The target was a DUF4468 domain-containing protein from Bacteroidota, and the sequence used may represent only one domain of it. Its binding site was formed by helices, strands and adjoining loops, with a mixture of nonpolar and charged side chains. The binder was a 65-residue minibinder built around two helices. All structures and outcomes described here were computed, and none came from an assay.

Target sequence: MNKLTLTVLGLCMTLFTFGQGKNQKKWDRVMSEMTKANQGDSISARSKAILEWSDFKMQPESGKDLHVYPELTFGVFTKKVNVWTGTITVESYGGIRRDLSWVKPEYKSQQLLDYLQLKYNISHYFAKKSEKEINSGKINAGNVNKINAIIEKHLDARDKALNEFDTESNFGNNAEALNTWKEKLSSNEI

Starting binder sequence: MRRRLREMEEQLEKYKKMLEKVIDEIISDVGGDEEVKEELRKHYEEIAEVILKLWLILWRYFNRN

Backbone model:
Amino acid sequence: MNKLTLTVLGLCMTLFTFGQGKNQKKWDRVMSEMTKANQGDSISARSKAILEWSDFKMQPESGKDLHVYPELTFGVFTKKVNVWTGTITVESYGGIRRDLSWVKPEYKSQQLLDYLQLKYNISHYFAKKSEKEINSGKINAGNVNKINAIIEKHLDARDKALNEFDTESNFGNNAEALNTWKEKLSSNEI
Amino acid sequence: MRRRLREMEEQLEKYKKMLEKVIDEIISDVGGDEEVKEELRKHYEEIAEVILKLWLILWRYFNRN
């Protein structure tokens, strides 16, 4: 292959890449709208580090014994699919649905909020691990089984950690356990 | 769960139509004969299928309760 042929191929690839850039932007716009629809009225530590009682918007149901209900969320959302390689890039989501989370006002306390903050951070921690593993794996977007397996693995690990946390902290009533878990989470020992 | 499933079905149909519209826009911008346009349309339809499948999987995780 001579220099002229290589130059023409290089120019064609440049023009194709430019055209793919415009098409990629059209797809990205739709994917952004689809991602926003999946999120609903949700937040995660990626966008809001500290929970406030105003993030618990749902009216508590009367007759239930629970004092608080955090609707935890978990997953990743597609950030892009490379049109050349088919490789997926995702962004993690682990937090709460504000419109589905509630607290009975008479039980609001800083200790209860600290408990919820830890559940929120635990959910975020494992969602971030899912993101890191998927994005480092150079995974083709069509390999749905592999993507799903990674998500399920870290979701199971999150659920195990949340269960251990609830057990050890007696659902937030053990302040010493809350401090222990704060340390464990900050040191990645969960 | 029945309410969330109906909302999911409505959103899925909406995004399917939006992706079809983007494909139409892409194909309308391309020169060439109808055979070339048909092959390109099939390519983008395959990408759209992958995007919709991924959206549904992610929706399930978001709406598990």

In the starting model, the binder's first helix lay along the target helix bearing Lys26, Trp27, Val30 and Met34. The second helix shared that surface and extended toward target Phe77, Ile147 and Ile151. Each mutant was made from the working design, the best one so far, and was judged against it.

The first mutant, with histidine in place of Glu25, was predicted to have lower affinity. The glutamate, on the binder's first helix, had only grazed target Lys26, and the mutant could not be placed reliably on the target. Histidine lacks a negative charge, so a lost attraction to the lysine was a possible cause. The starting design was kept.

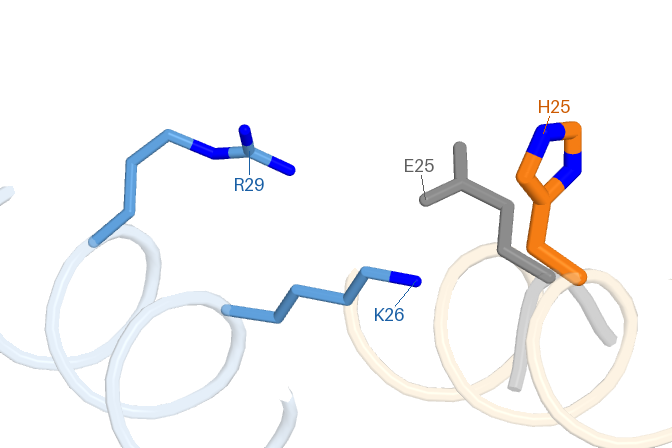
Histidine in place of Glu25, laid onto the earlier pose near target Lys26 and Arg29, with the old side chain gray, the new one orange and target residues blue. In every panel, a dashed line is a polar contact in that particular model; only those that persist from model to model count as bonds in the text.

Taken together, alanine in place of Glu25, alanine in place of Leu58 and leucine in place of Phe62 appeared in the model to disfavor binding. On the second helix, Leu58 had rested against target Val76 and Phe77, and Phe62 against target Asn38, Gln39, Thr73 and Tyr93. The mutant gave no dependable arrangement and was set aside. Removing Glu25 had already been unfavorable alone, so the result said little about the other two positions.

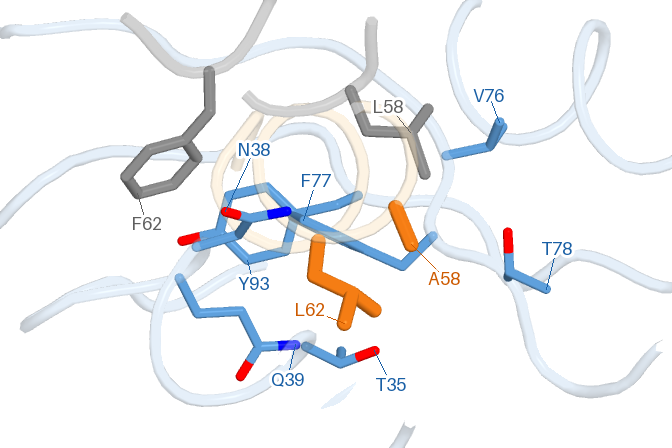
Leucine in place of Phe62 and alanine in place of Leu58, laid onto the earlier pose near target Asn38, Gln39, Val76 and Phe77.

With threonine in place of Phe62, the complex was expected to form about as readily as before. The ring's packing gave way to a hydrogen bond with target Asn38. This part of the site was largely polar, and the new bond may have offset the lost surface. The working design was unchanged.

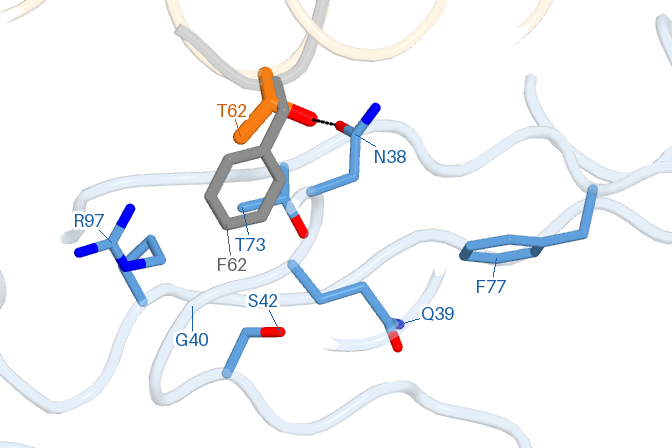
Threonine in place of Phe62, with target Asn38, Gln39, Thr73 and Phe77.

For predicted binding, phenylalanine in place of Glu25 was harmful. The glancing contact with target Lys26 gave way to an uncertain placement of the whole binder. Like histidine, this ring apparently could not stand in for a carboxylate, and it was discarded.

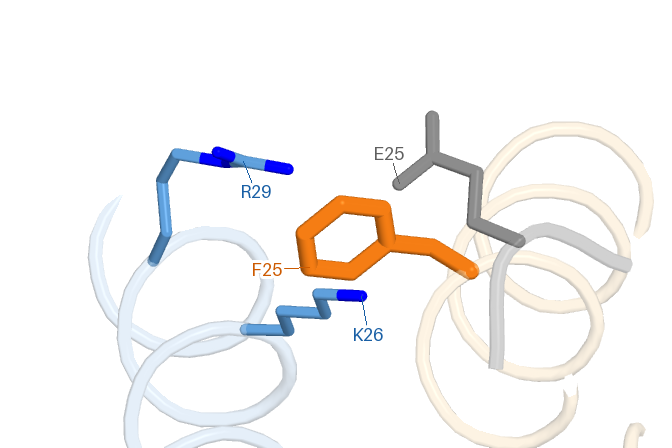
Phenylalanine in place of Glu25, laid onto the earlier pose near target Lys26 and Arg29.

The combined effect of leucine in place of Glu25, tryptophan in place of Tyr44 and histidine in place of Arg64 was a reduction in predicted binding. Tyr44, on the second helix, had leaned on target Trp27, and Arg64, in the binder's tail, on target Leu155. No trustworthy model showed the new contacts. The loss of Glu25 again clouded any judgment of its companions, and none of the substitutions was kept.

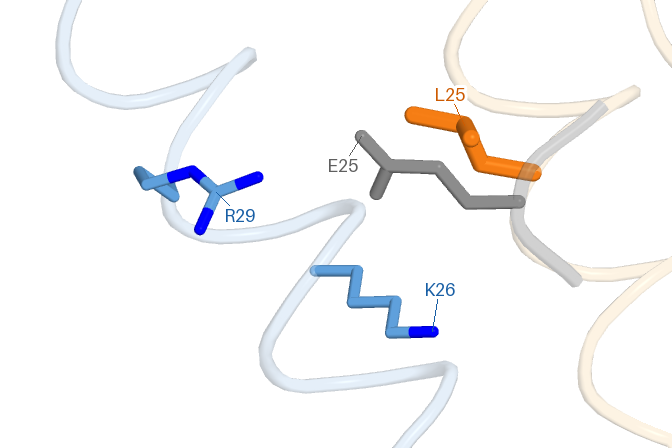
Leucine in place of Glu25, laid onto the earlier pose near target Lys26 and Arg29.

The mutant with leucine in place of Val22, alanine in place of Leu58 and leucine in place of Tyr61 was predicted to have higher affinity. On the first helix, Val22 had touched target Lys26, and the longer leucine also reached target Trp27. Ala58 kept the contact with target Phe77 but not Val76. Tyr61, on the second helix, had hydrogen-bonded to target Asn148 and Glu152 and lain against Ile151 and Leu155, whereas leucine only brushed target Phe74, Ile151 and Leu155. Binder Tyr15 also lost its hydrogen bond to the backbone of target Glu33.

The gain thus came despite lost hydrogen bonds. Fuller coverage of target Trp27 or an easier fit of the second helix may have helped, although no single substitution could be credited. All three entered the working design.

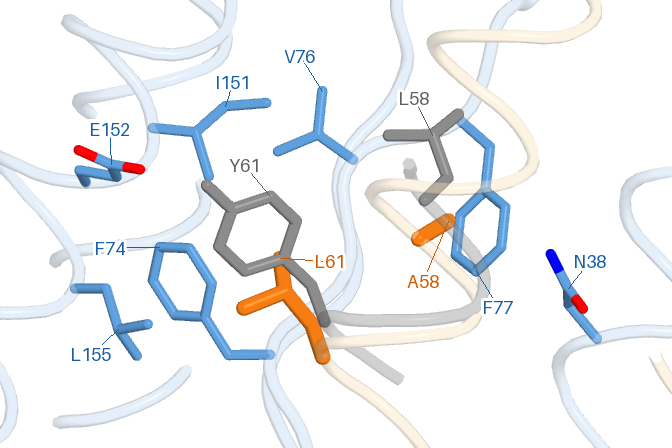
Leucine in place of Tyr61 and alanine in place of Leu58, with target Phe74, Phe77, Ile151 and Leu155.

Taken on its own, phenylalanine in place of Tyr15 appeared in the model to favor binding. The tyrosine, on the first helix, had lain against target Met34 and Ala37, and phenylalanine met Glu33 as well. Elsewhere, binder Ala48 gained contact with target Trp27 and binder Val50 with target Gly142, although binder Arg4 drew close to the like charge of target Arg97. The tyrosine hydroxyl had already lost its hydrogen bond to the target, so a wholly nonpolar ring probably suited this patch better. Phe15 was carried forward.

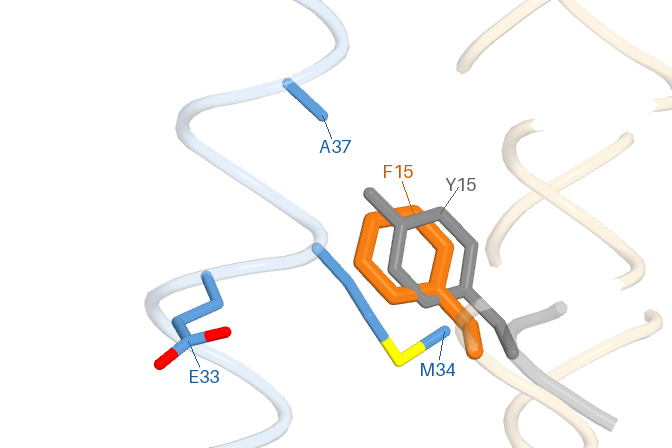
Phenylalanine in place of Tyr15, with target Glu33, Met34 and Ala37.

With phenylalanine in place of Leu19, leucine in place of Glu25 and methionine in place of Leu61, the complex was expected to form far less readily. Leu19, on the first helix, had fitted against target Trp27 and Val30, and Leu61 had by now settled against target Ile151. The mutant's position on the target was unresolved. A ring at position 19 may have been too bulky, but Glu25 had also been removed. The set was dropped.

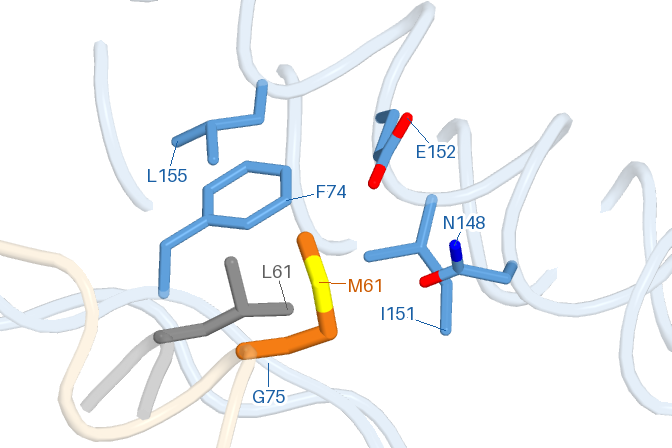
Methionine in place of Leu61, with target Phe74, Asn148, Ile151 and Leu155.

For predicted binding, the combination of lysine in place of Met18, alanine in place of Val50 and methionine in place of Phe62 was very harmful. Met18, on the first helix, had covered target Val30, and Val50, on the second, the target loop at Ala141 and Gly142. Phe62 had spanned a patch including target Asn38, Thr73 and Phe77. No reliable complex emerged to show whether the added charge or the lost bulk was responsible, and the working design stood.

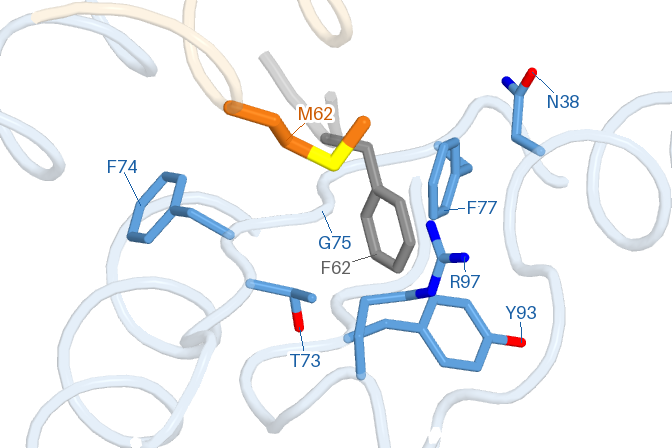
Methionine in place of Phe62, laid onto the earlier pose near target Asn38, Thr73 and Phe77.

The joint effect of lysine in place of Arg4, serine in place of Glu25 and glutamate in place of Leu54 was a large reduction in predicted binding. Lys4, early in the first helix, exchanged the like-charge approach to target Arg97 for a salt bridge with target Glu71, and Ser25 hydrogen-bonded to target Lys26. Glu54, on the second helix, hydrogen-bonded to target Thr78, where leucine had nestled against target Val144 and Ile147. Binder Phe62 lost contact with target Ser42.

Each new side chain had found a polar partner, yet the mutant was rejected. A carboxylate among nonpolar residues must shed water at a cost that a hydrogen bond may not repay. That was a plausible cause, as was the loss of Glu25.

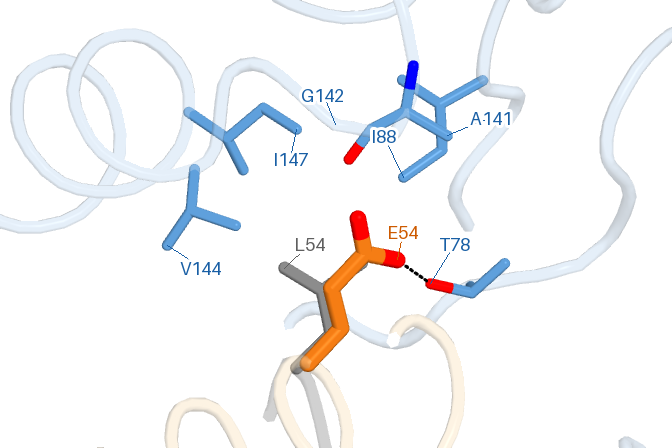
Glutamate in place of Leu54, with target Thr78, Ile88, Val144 and Ile147.

The mutant with glutamine in place of the binder's Val30 was predicted to have higher affinity. This position lay in the loop between the binder's helices, and neither side chain made lasting contact with the target. The contacts therefore offered no explanation, though a polar residue may have suited the loop better. Gln30 joined the working design.

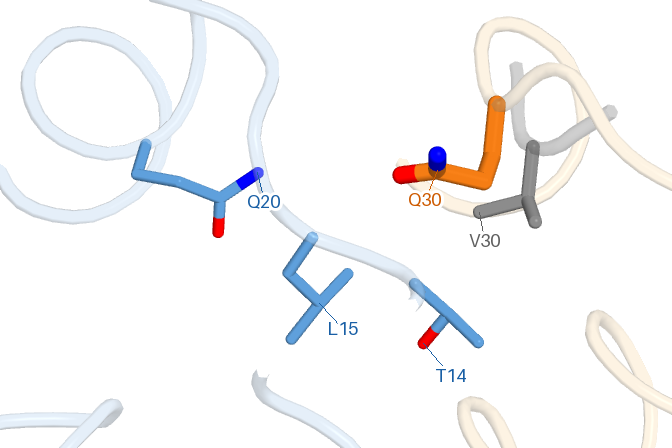
Glutamine in place of binder Val30, with target Thr14, Leu15 and Gln20.

Taken on its own, lysine in place of Met18 appeared in the model to disfavor binding strongly. Methionine had lain against target Val30 and Glu33. Lysine kept the valine contact and formed a salt bridge with the glutamate, but the binder shifted. Binder His43 lost its hydrogen bond to the backbone of target Val83, and binder Tyr44 and Ala48 lost contact with target Trp27. The salt bridge seemed to come at the expense of the wider fit, and this substitution could have sufficed to spoil the earlier triple mutant containing it. Met18 was retained.

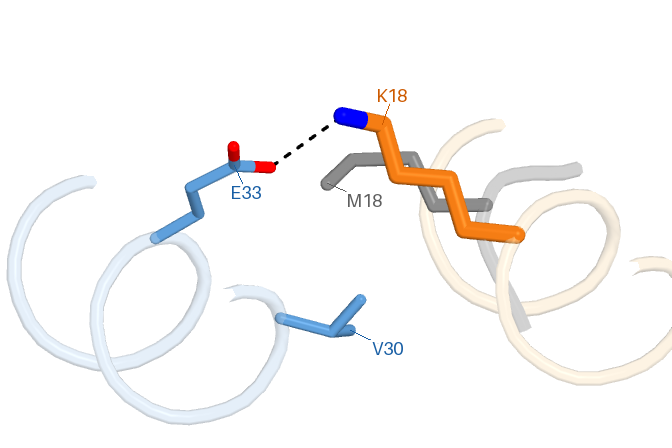
Lysine in place of Met18, with target Val30 and Glu33.

With glycine in place of the binder's Asp33, glycine in place of Ala58 and methionine in place of Phe62, the complex was expected to form more readily. Position 33, in the connecting loop, had no persistent target contact before or after. Gly58 only skimmed target Asn38 and Phe77, where alanine had pressed on Phe77. Met62 kept the contacts with target Gln39, Thr73 and Phe77, gave up Asn38, Ser42 and Gly75, and reached Arg97.

Elsewhere, binder Lys14 gained a salt bridge with target Glu33, Leu54 reached target Ile88, and the backbone of Trp55 hydrogen-bonded to target Asn38. Binder Lys53 and Trp59 lost contact with target Val144 and Asn38, respectively. Less bulk at positions 58 and 62 may have let the helix settle differently, but the contributions could not be separated. All three substitutions were carried forward.

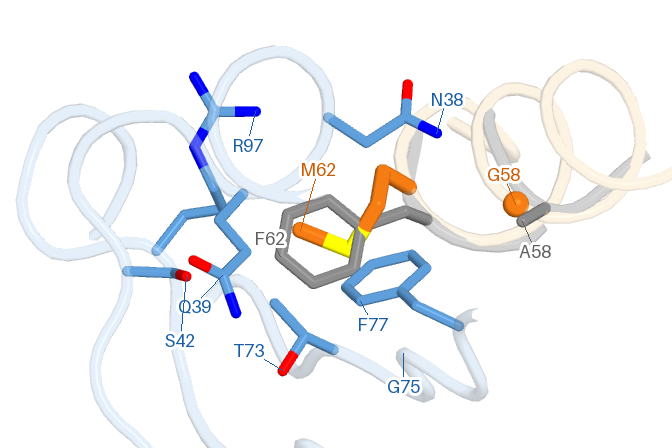
Methionine in place of Phe62 and glycine in place of Ala58, with target Asn38, Gln39, Thr73, Phe77 and Arg97.

For predicted binding, arginine in place of Glu10 was essentially inconsequential. Neither residue engaged the target consistently from this point on the first helix, which probably explained why a charge reversal was tolerated. Glu10 stayed.

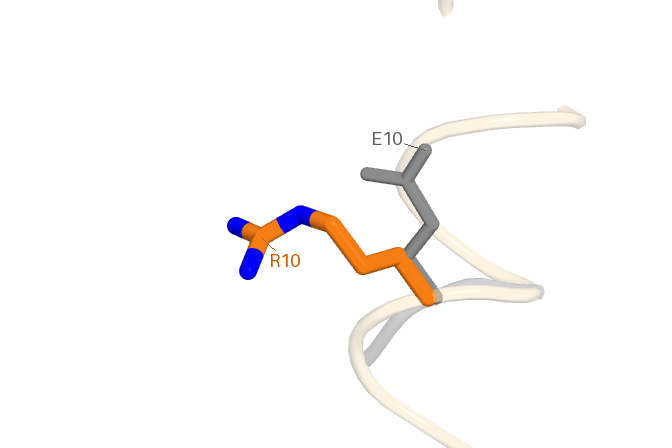
Arginine in place of Glu10, with no target residue close enough to be drawn.

The effect of lysine in place of Arg60 on predicted binding was about neutral. The exchange preserved a positive charge on the second helix, and neither side chain held a contact with the target. The working design kept Arg60.

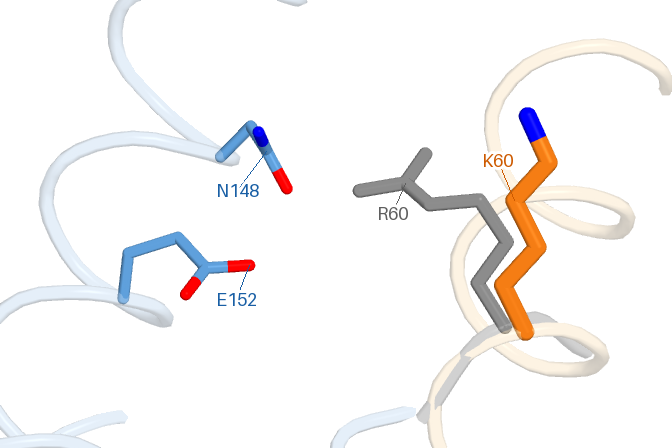
Lysine in place of Arg60, with target Asn148 and Glu152.

The mutant with tyrosine in place of Trp55, alanine in place of Gly58 and valine in place of Asn65 was predicted to have much lower affinity. Trp55, on the second helix, had covered target Met34 and Asn38 and hydrogen-bonded to the Met34 backbone. Gly58 had made only light contacts, as had the terminal Asn65 with target Tyr69 and Glu71. The mutant could not be positioned with any certainty and was discarded. Since earlier working designs had accommodated Ala58, the likeliest cause was the loss of the indole, which supplies both a broad surface and a hydrogen-bond donor, although this was not tested alone.

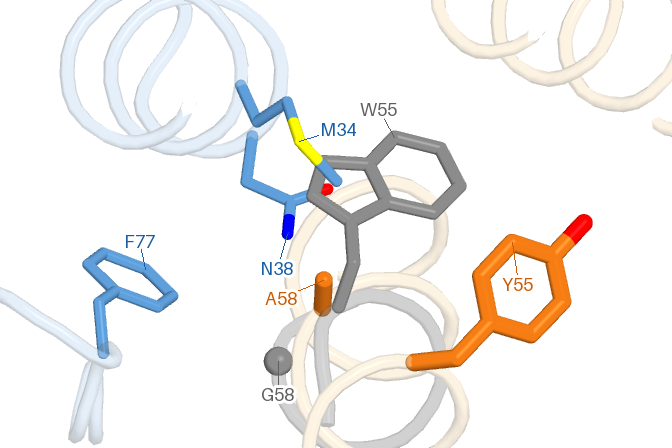
Tyrosine in place of Trp55 and alanine in place of Gly58, laid onto the earlier pose near target Met34, Asn38 and Phe77.

By itself, tyrosine in place of Leu54 appeared in the model to be roughly neutral for binding. It preserved the leucine's contacts with target Ile88 and Ile147, added Ala141 and Val144, and hydrogen-bonded to the Ala141 backbone. Binder Val50, however, lost contact with target Gly142. The pocket seemed to accept a larger, mostly nonpolar side chain without rewarding it, and Leu54 remained.

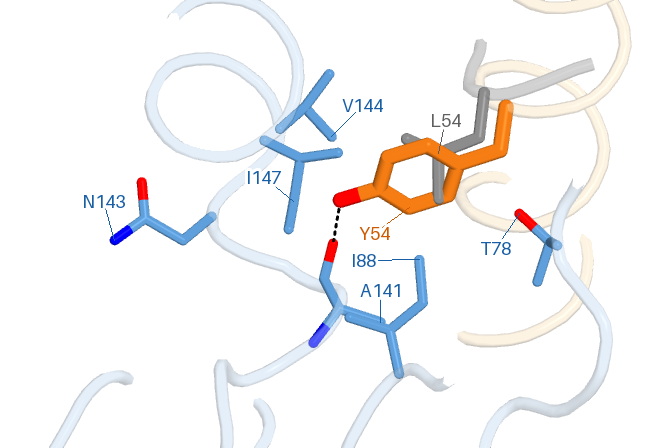
Tyrosine in place of Leu54, with target Ile88, Ala141, Val144 and Ile147.

With phenylalanine in place of Ile57, the complex was expected to form about as readily as before. The isoleucine, on the second helix, had touched target Asn148, and the ring also reached Ile151 and Glu152. However, binder Lys14 and Met18 both lost their interactions with target Glu33, and binder Leu54 left target Ile88. Gains and losses apparently balanced, and Ile57 was kept.

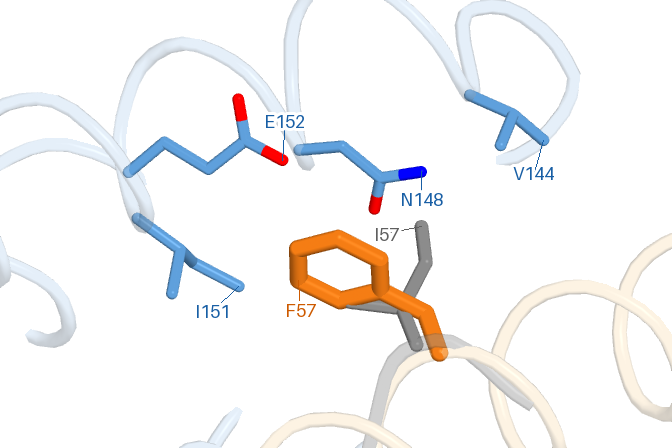
Phenylalanine in place of Ile57, with target Val144, Asn148, Ile151 and Glu152.

The best design overall therefore carried Phe15, Leu22, Gln30, Gly33, Gly58, Leu61 and Met62. It was predicted to bind far better than the starting design, and its interface was modelled with confidence.

Final binder sequence: MRRRLREMEEQLEKFKKMLEKLIDEIISDQGGGEEVKEELRKHYEEIAEVILKLWLIGWRLMNRN

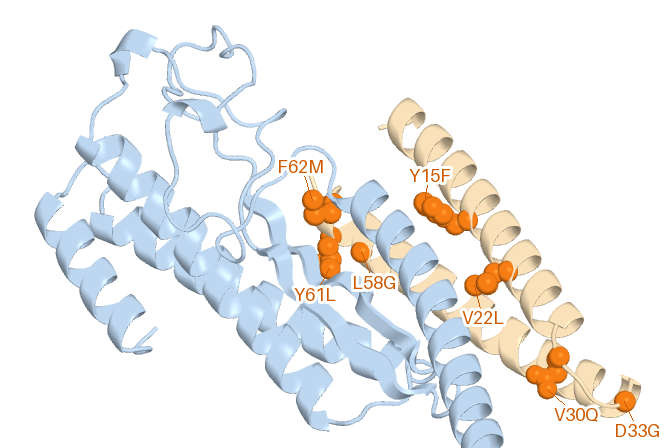
The final complex, with the target pale blue, the binder pale orange and the side chains that differ from the start shown as orange spheres.

For this target, the predictions favored broad nonpolar coverage of the helix bearing Trp27, Val30 and Met34. Binder Leu19, Leu22, Ile23, Ile26, Tyr44, Ile47, Ala48 and Ile51 surrounded the target tryptophan. Beside them, the preferred binder residues were phenylalanine at 15, methionine at 18 and, on less direct evidence, tryptophan at 55. Binder position 54 accepted leucine or tyrosine against target Ile88 and Ile147. Toward the end of the second helix, the favored combination was a very small residue at 58, facing target Phe77, with leucine at 61 and methionine at 62.

The predictions also favored keeping binder Glu25, which formed a salt bridge with target Lys26 in the final model, since every mutant lacking it fared worse. Binder Lys14 and Arg64 paired with target Glu33 and Asp159 at the margins, while positions 10 and 60 tolerated the changes tried. The substitutions to avoid were those that put a charge in place of nonpolar packing, clearly at binder position 18 and probably at 54, even when the new side chain found a polar partner.